User: Here are a target, a LIM zinc-binding domain-containing protein from Heteroderinae, and a 77-residue minibinder.

Target: MSMNFGSGGTSPNAKCEICEAEVKPSEKLVVEKHTMHSKCFKCAFCDVKLSVGACAMEPYLLPRYGPLFFCTDHMLTPPAQKKEQIIKKGYKEKGKKRA

Starting design: NPMNRYEVYKIFLESQADLYEMLEGSERIAERARREFLREFRKLAREARRKGVSERELRREFRKLVRKMVRKYRAQQ

Predicted starting complex, target first:
Amino acid sequence: MSMNFGSGGTSPNAKCEICEAEVKPSEKLVVEKHTMHSKCFKCAFCDVKLSVGACAMEPYLLPRYGPLFFCTDHMLTPPAQKKEQIIKKGYKEKGKKRA
Amino acid sequence: NPMNRYEVYKIFLESQADLYEMLEGSERIAERARREFLREFRKLAREARRKGVSERELRREFRKLVRKMVRKYRAQQ
Repeated sequence: MSMNFGSGGTSPNAKCEICEAEVKPSEKLVVEKHTMHSKCFKCAFCDVKLSVGACAMEPYLLPRYGPLFFCTDHMLTPPAQKKEQIIKKGYKEKGKKRA
Repeated sequence: NPMNRYEVYKIFLESQADLYEMLEGSERIAERARREFLREFRKLAREARRKGVSERELRREFRKLVRKMVRKYRAQQ
């Protein structure tokens, strides 16, 4: 009667640029123009929870792995070591089917 | 105070990625160049903070430093 129900499911939700799964509005975080789950905003090296003012994305990894962020302890880690660690943790290259 | 330190680190990381890509033929050589680039970055960042250098000027200085490192380390291959 006065309320429309069922209308909230028609618009597609965003995709998380970290895990590639759907992001509901209640879970959504945007960091440096990249959309993700709030739970995915963690150091790709050590999984510590991140704060916007105390982390950095690794540009070397962006084209192939997406926008992975690193904490103050790991943001200056050599790019080759960051890459080794994320592969060890199971991160996949974007656009590839198998690792 | 023109930029906070994380904005400086962002520019550094972008420049370091460029260095790696330009020296991709040898990861060992690229890592040696990266270590020298990090040392020079620390000096440049300290001076840029003191002098109030703009973001555009800092990017220009890092770009010059990347080209210097590439030229130096390609000559050693």

How does the binder sit?

Expert: Mostly along its first helix. Binder Y6 lies against target G53, A54, T72 and M75, Y9 against M75 and L76, and F12 against L76. Further along, binder L13, E14 and A17 meet target P59, A17 and Y20 meet Y60, and Q16 and Y20 meet P79. From helix 2, binder R34 rests on target P78.

All structures and binding effects here are computed, not measured. Each round modifies the template, the best design so far.

User: Do A to I at position 17, Y to W at 20 and R to L at 34 reduce affinity?

Expert: Yes, predicted affinity falls sharply. The template uses these positions to cover target P59, Y60, P79 and P78, and the variant has no reliable pose. Added bulk may crowd the site, but no substitution can be singled out.

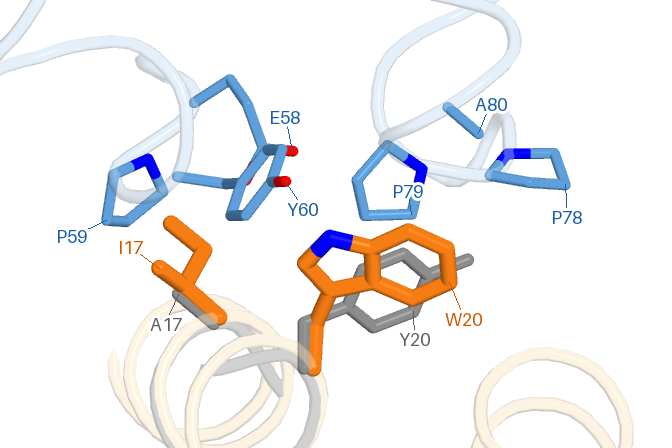
Binder Y to W at 20 and A to I at 17, overlaid on the template's pose near target P59, Y60 and P79, with old side chains gray, new ones orange and target residues blue. Here and below, any dashes link polar atoms that lie close in one sampled model; the discussion ignores those that don't recur across predictions.

User: Is the binder improved by L to V at position 13, E to D at 27 and E to L at 31?

Expert: It appears not; predicted binding worsens greatly, and the pose becomes uncertain. Shorter valine may fail to reach target P59, though the helix 2 glutamates, which graze target A80 and P78, also change.

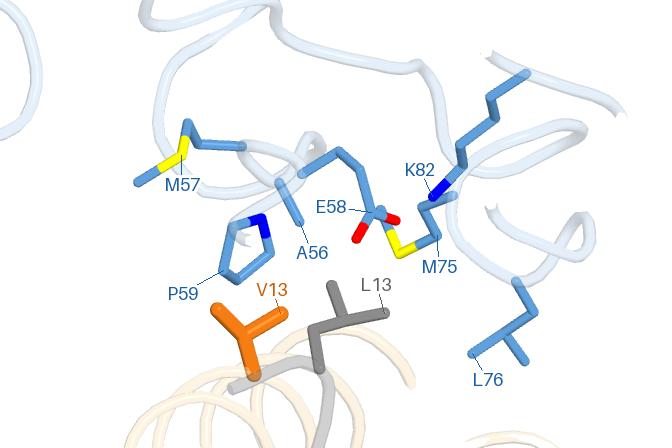
Binder L to V at 13, near target P59 and M75.

User: Is the variant with F to M at position 12, E to P at 27 and E to R at 31 a poorer binder?

Expert: Yes, far poorer in the prediction. Methionine still meets target L76, and binder R34 gains a hydrogen bond to that residue's backbone, but the light touches on target A80 and P78 disappear. Proline might also disturb helix 2.

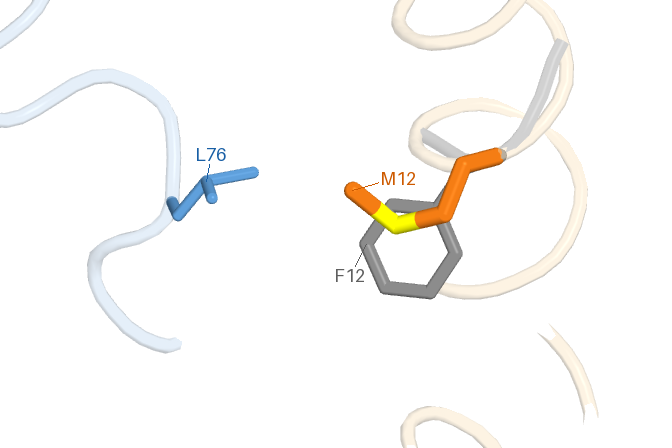
Binder F to M at 12, beside target L76.

User: Does the binder lose affinity with A to E at position 17 and K to Y at 51?

Expert: Yes, a large loss is predicted, with no dependable pose. Binder K51, in helix 2, has no steady target contact, so suspicion falls on putting a charge against the rings of target P59 and Y60.

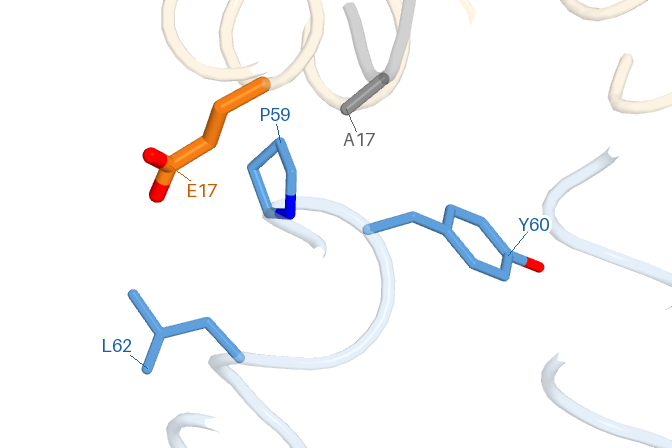
Binder A to E at 17, near target P59 and Y60.

User: Quick check on A to I at position 30 and F to M at 62: gain, loss or wash?

Expert: A predicted gain, and this becomes the template. These positions, in helices 2 and 3, make no steady target contact before or after. Packing within the binder may improve, but the contacts don't explain the result.

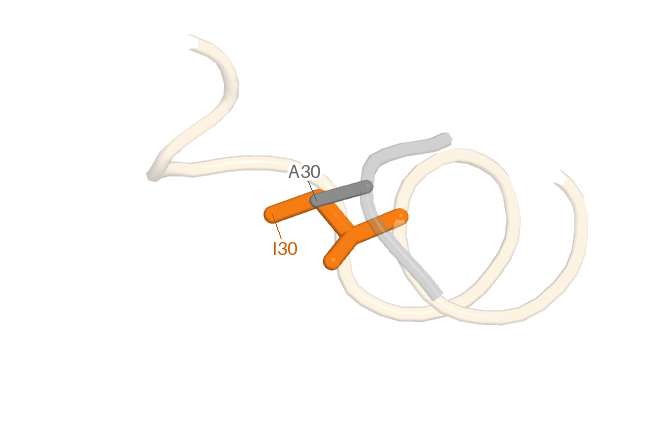
Binder A to I at 30, with no target residue close enough to draw.

User: Do E to D at position 21, E to K at 31 and R to A at 34 reduce affinity?

Expert: Yes, steeply, by prediction. Binder D21 brushes target Y60 as E21 does, but positions 31 and 34 both let go of target P78. The pose shifts, and binder E14 leaves target P59. Alanine probably lacks the reach of arginine's long side chain.

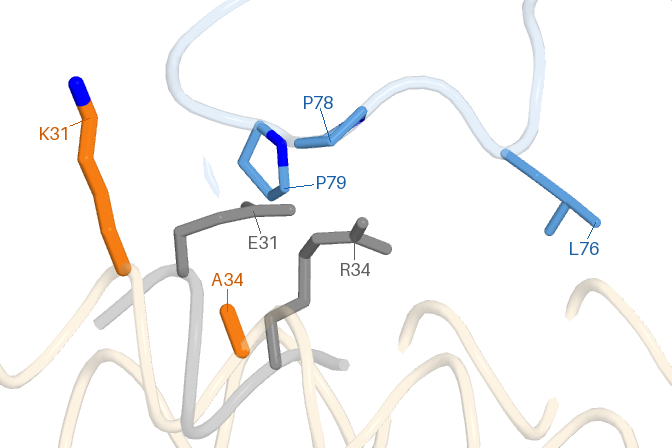
Binder R to A at 34 and E to K at 31, near target P78.

User: Is the binder improved by Y to F at position 20 and E to T at 31?

Expert: It appears not; computed binding is much worse, without a trustworthy pose. The ring that lies on target Y60 and P79 loses only its hydroxyl. That may matter, or threonine, a poor helix former, may hurt beside target P78.

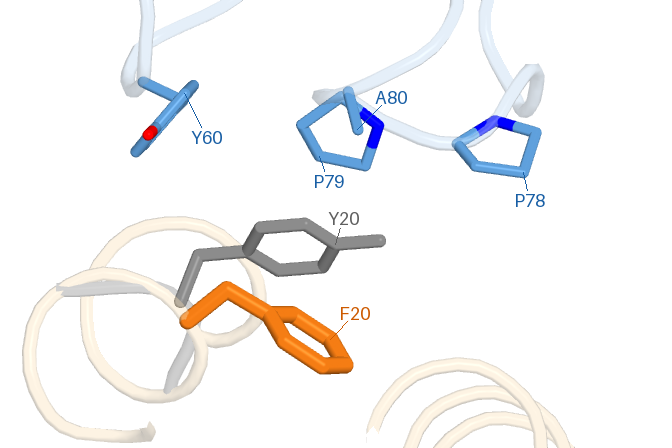
Binder Y to F at 20, overlaid on the template's pose near target Y60 and P79.

User: Is the variant with K to N at position 10 and E to Y at 31 a poorer binder?

Expert: Yes, it is predicted to be much poorer and finds no clear pose. Binder K10, in helix 1, just reaches target E32, so neutral asparagine may forfeit a useful attraction. Tyrosine's bulk near target P78 is another candidate.

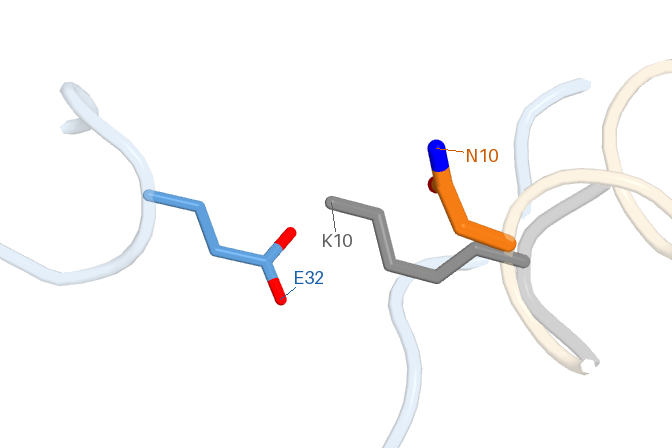
Binder K to N at 10, overlaid on the template's pose near target E32.

User: Is affinity lost with L to K at position 13 and R to N at 34?

Expert: Yes, modelled affinity drops heavily and the placement is unresolved. Both original side chains rest on target prolines, P59 and P78. A charged lysine and a short, polar asparagine plausibly cover those nonpolar rings less well.

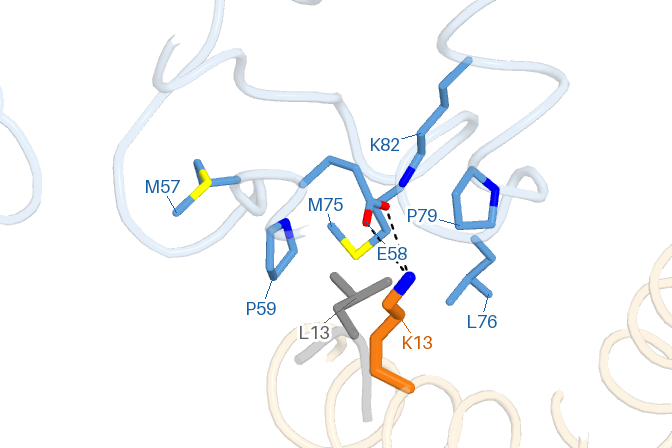
Binder L to K at 13, near target P59 and M75.

User: Y to F at position 9, L to F at 13 and E to L at 21: gain, loss or wash?

Expert: A large predicted loss, with no convincing pose. In the template, these helix 1 residues meet target L76, P59 and, lightly, Y60. The replacements are all nonpolar, which suggests that hydrophobicity alone is not enough.

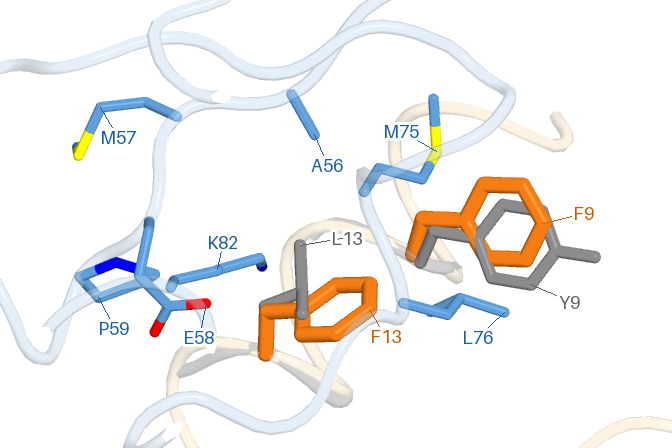
Binder L to F at 13 and Y to F at 9, overlaid on the template's pose near target P59 and L76.

User: Do A to E at position 17, D to P at 18 and K to R at 43 reduce affinity?

Expert: Yes, greatly, as modelled. Binder E17 only skims target P59 and L62, and positions 18 and 43 stay off the target. In the shifted pose, binder L13 gains target M75 and Y20 gains P59, but Q16 and Y20 lose P79. Binder E14 leaves target P59 and nears the like-charged E32. The new glutamate, or proline within helix 1, could be responsible.

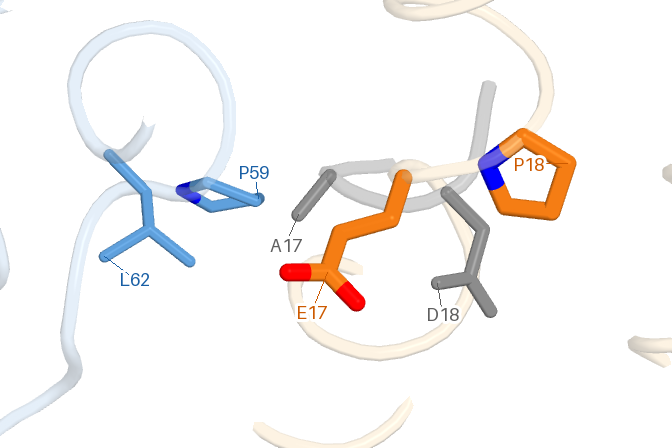
Binder A to E at 17 and D to P at 18, with the old binder overlaid on the new pose near target P59 and L62.

User: Is the binder improved by Y to D at position 9 and E to M at 24?

Expert: It appears not; expected binding is far weaker. Binder Y9 lies against target L76, whereas aspartate merely grazes M75. Loop position 24 stays off the target, so losing the ring on a nonpolar patch is the likelier cause.

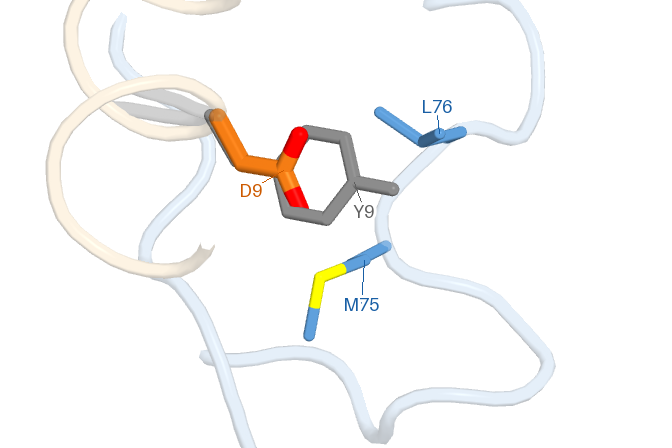
Binder Y to D at 9, near target M75 and L76.

User: Is the variant with Y to W at position 20 and E to Y at 21 a poorer binder?

Expert: Yes, poorer in the prediction, though not drastically. Tryptophan keeps target Y60 and P79, while binder Y21 turns a faint touch on Y60 into packing and a hydrogen bond to its backbone. The contacts look richer and don't account for the decline.

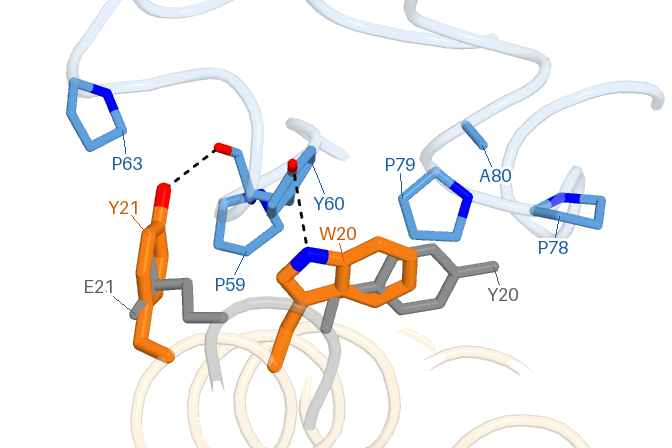
Binder Y to W at 20 and E to Y at 21, near target Y60 and P79.

User: Is affinity lost with Y to F at position 6 and R to H at 34?

Expert: Yes, the computed loss is large. Binder Y6 covers target G53, A54 and M75, but phenylalanine meets only T72, while histidine keeps target P78. The hydroxyl may help seat the ring, although the substitutions aren't tested separately.

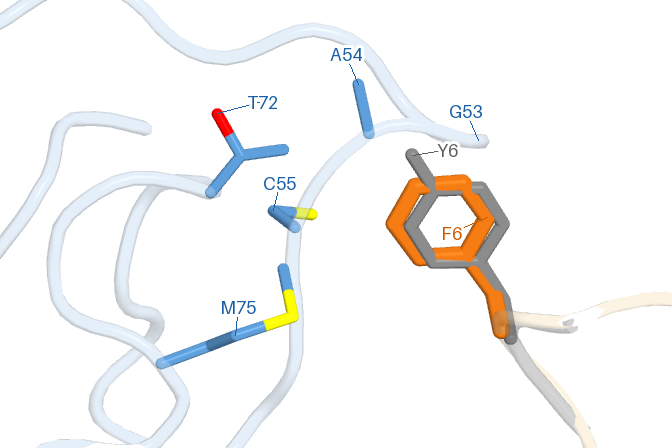
Binder Y to F at 6, near target G53, A54, T72 and M75.

User: E to Q at position 14 and E to F at 31: gain, loss or wash?

Expert: A heavy predicted loss, leaving the pose in doubt. Binder E14 rests on target P59, and E31 grazes P78. Glutamine keeps roughly the same shape, so the new ring or the removal of negative charges may be the trouble.

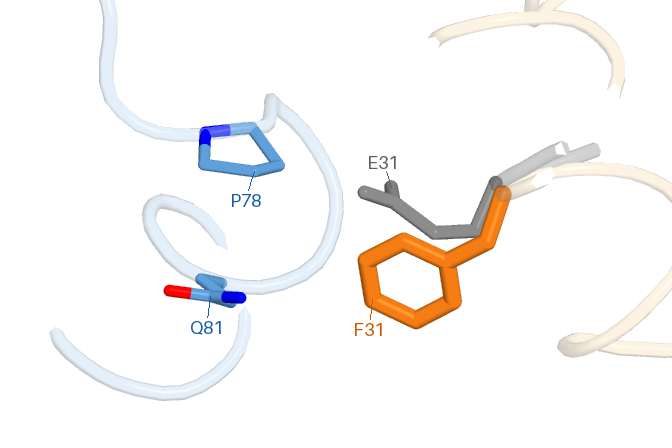
Binder E to F at 31, overlaid on the template's pose near target P78 and Q81.

User: Do L to R at position 13, Q to A at 16 and E to I at 24 reduce affinity?

Expert: Yes, the predicted fall is severe, and no firm pose emerges. Arginine brings charge to the spot facing target P59, and alanine shortens the side chain resting on target P79. Either could hurt, while binder E24 has no steady contact to lose.

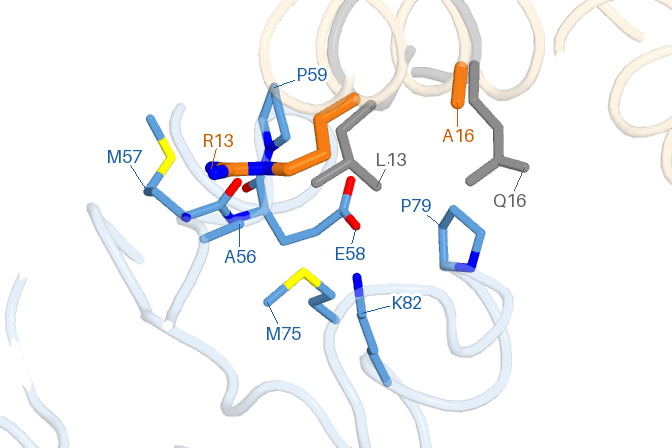
Binder L to R at 13 and Q to A at 16, overlaid on the template's pose near target P59 and P79.

User: Is the binder improved by Y to L at position 9, L to E at 13 and Y to F at 20?

Expert: It appears not; modelled binding is far worse, with no credible placement. The side chains covering target L76, P59, Y60 and P79 change together. Smaller, larger and charged replacements for binder L13 all fare badly, hinting at a specific fit, though none is tried alone.

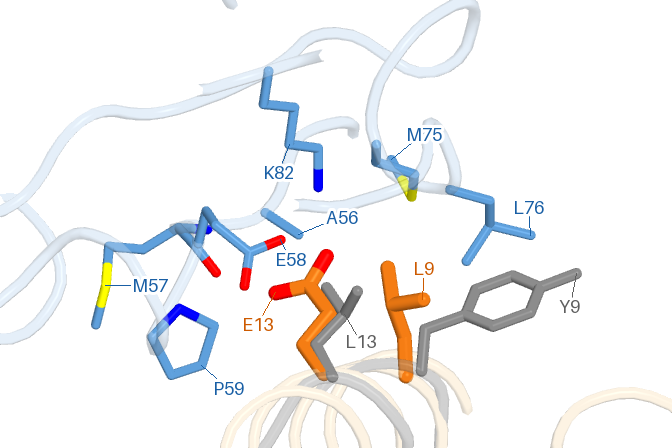
Binder L to E at 13 and Y to L at 9, overlaid on the template's pose near target P59 and L76.

User: Is the variant with V to A at position 8, F to L at 37 and E to R at 55 a poorer binder?

Expert: No, it is predicted to bind better, and it becomes the template. These positions, in helices 1, 2 and 3, have no steady target contact in either design, and binder E14 even leaves target P59. The benefit may come through the binder's fold, but the contacts offer no explanation.

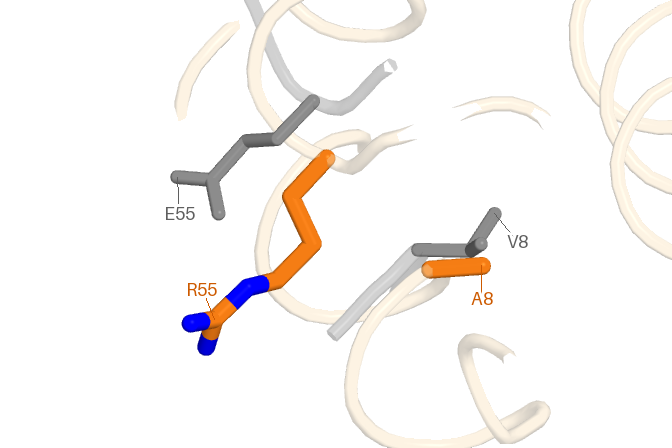
Binder V to A at 8 and E to R at 55, with no target residue close enough to draw.

User: Is affinity lost with F to I at position 12 and A to W at 17?

Expert: Yes, a large drop is predicted, with no settled pose. Isoleucine removes the ring on target L76, and tryptophan may be too big for alanine's place against target P59 and Y60.

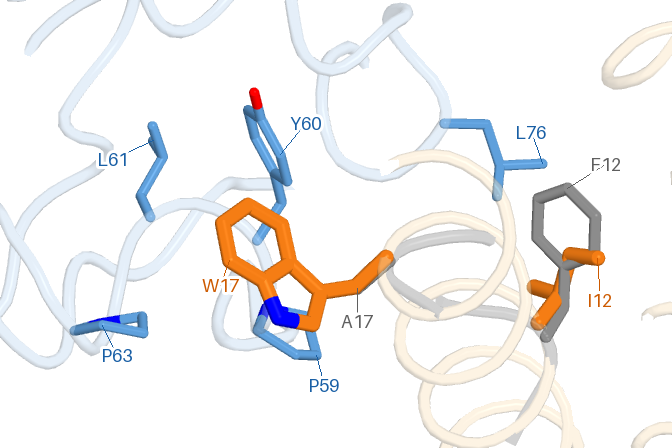
Binder A to W at 17 and F to I at 12, overlaid on the template's pose near target P59, Y60 and L76.

User: Which design is best overall?

Expert: The one carrying A to I at position 30, F to M at 62, V to A at 8, F to L at 37 and E to R at 55. It is predicted to bind far better than the start, with a confidently modelled interface.

Final design: NPMNRYEAYKIFLESQADLYEMLEGSERIIERARRELLREFRKLAREARRKGVSRRELRREMRKLVRKMVRKYRAQQ

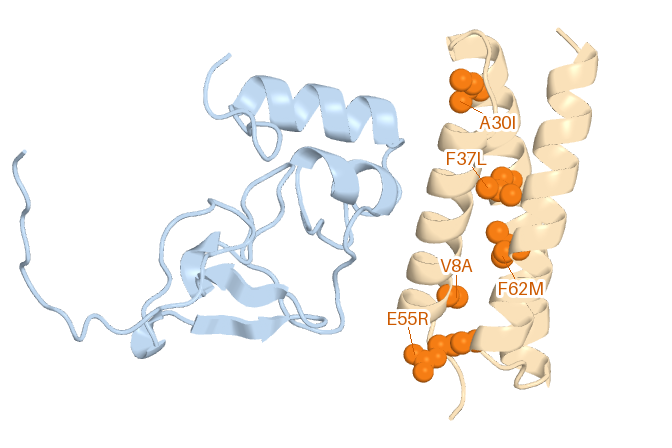
The final complex, with the target pale blue, the binder pale orange and side chains that differ from the start as orange spheres.

User: What does this target want from a binder?

Expert: The predictions favor a helix with closely fitting side chains on a largely nonpolar surface. Binder Y6, Y9 and F12 supply aromatic rings for target A54, T72, M75 and L76. A medium aliphatic L13 and a small A17 suit target P59, with A17 also against Y60. Binder Y20 spans target Y60 and P79, while the longer polar side chains of Q16 and R34 rest on P79 and P78. In the final design, binder K10 forms a salt bridge with target E32 and lies against A56.

The predictions argue against charge at binder positions 9, 13 and 17, bulk at 17, proline within the helices and replacing E31 or R34. Since substitutions always come in groups, each of these preferences is an inference. The predicted gains come from keeping the contact residues and varying positions away from the interface.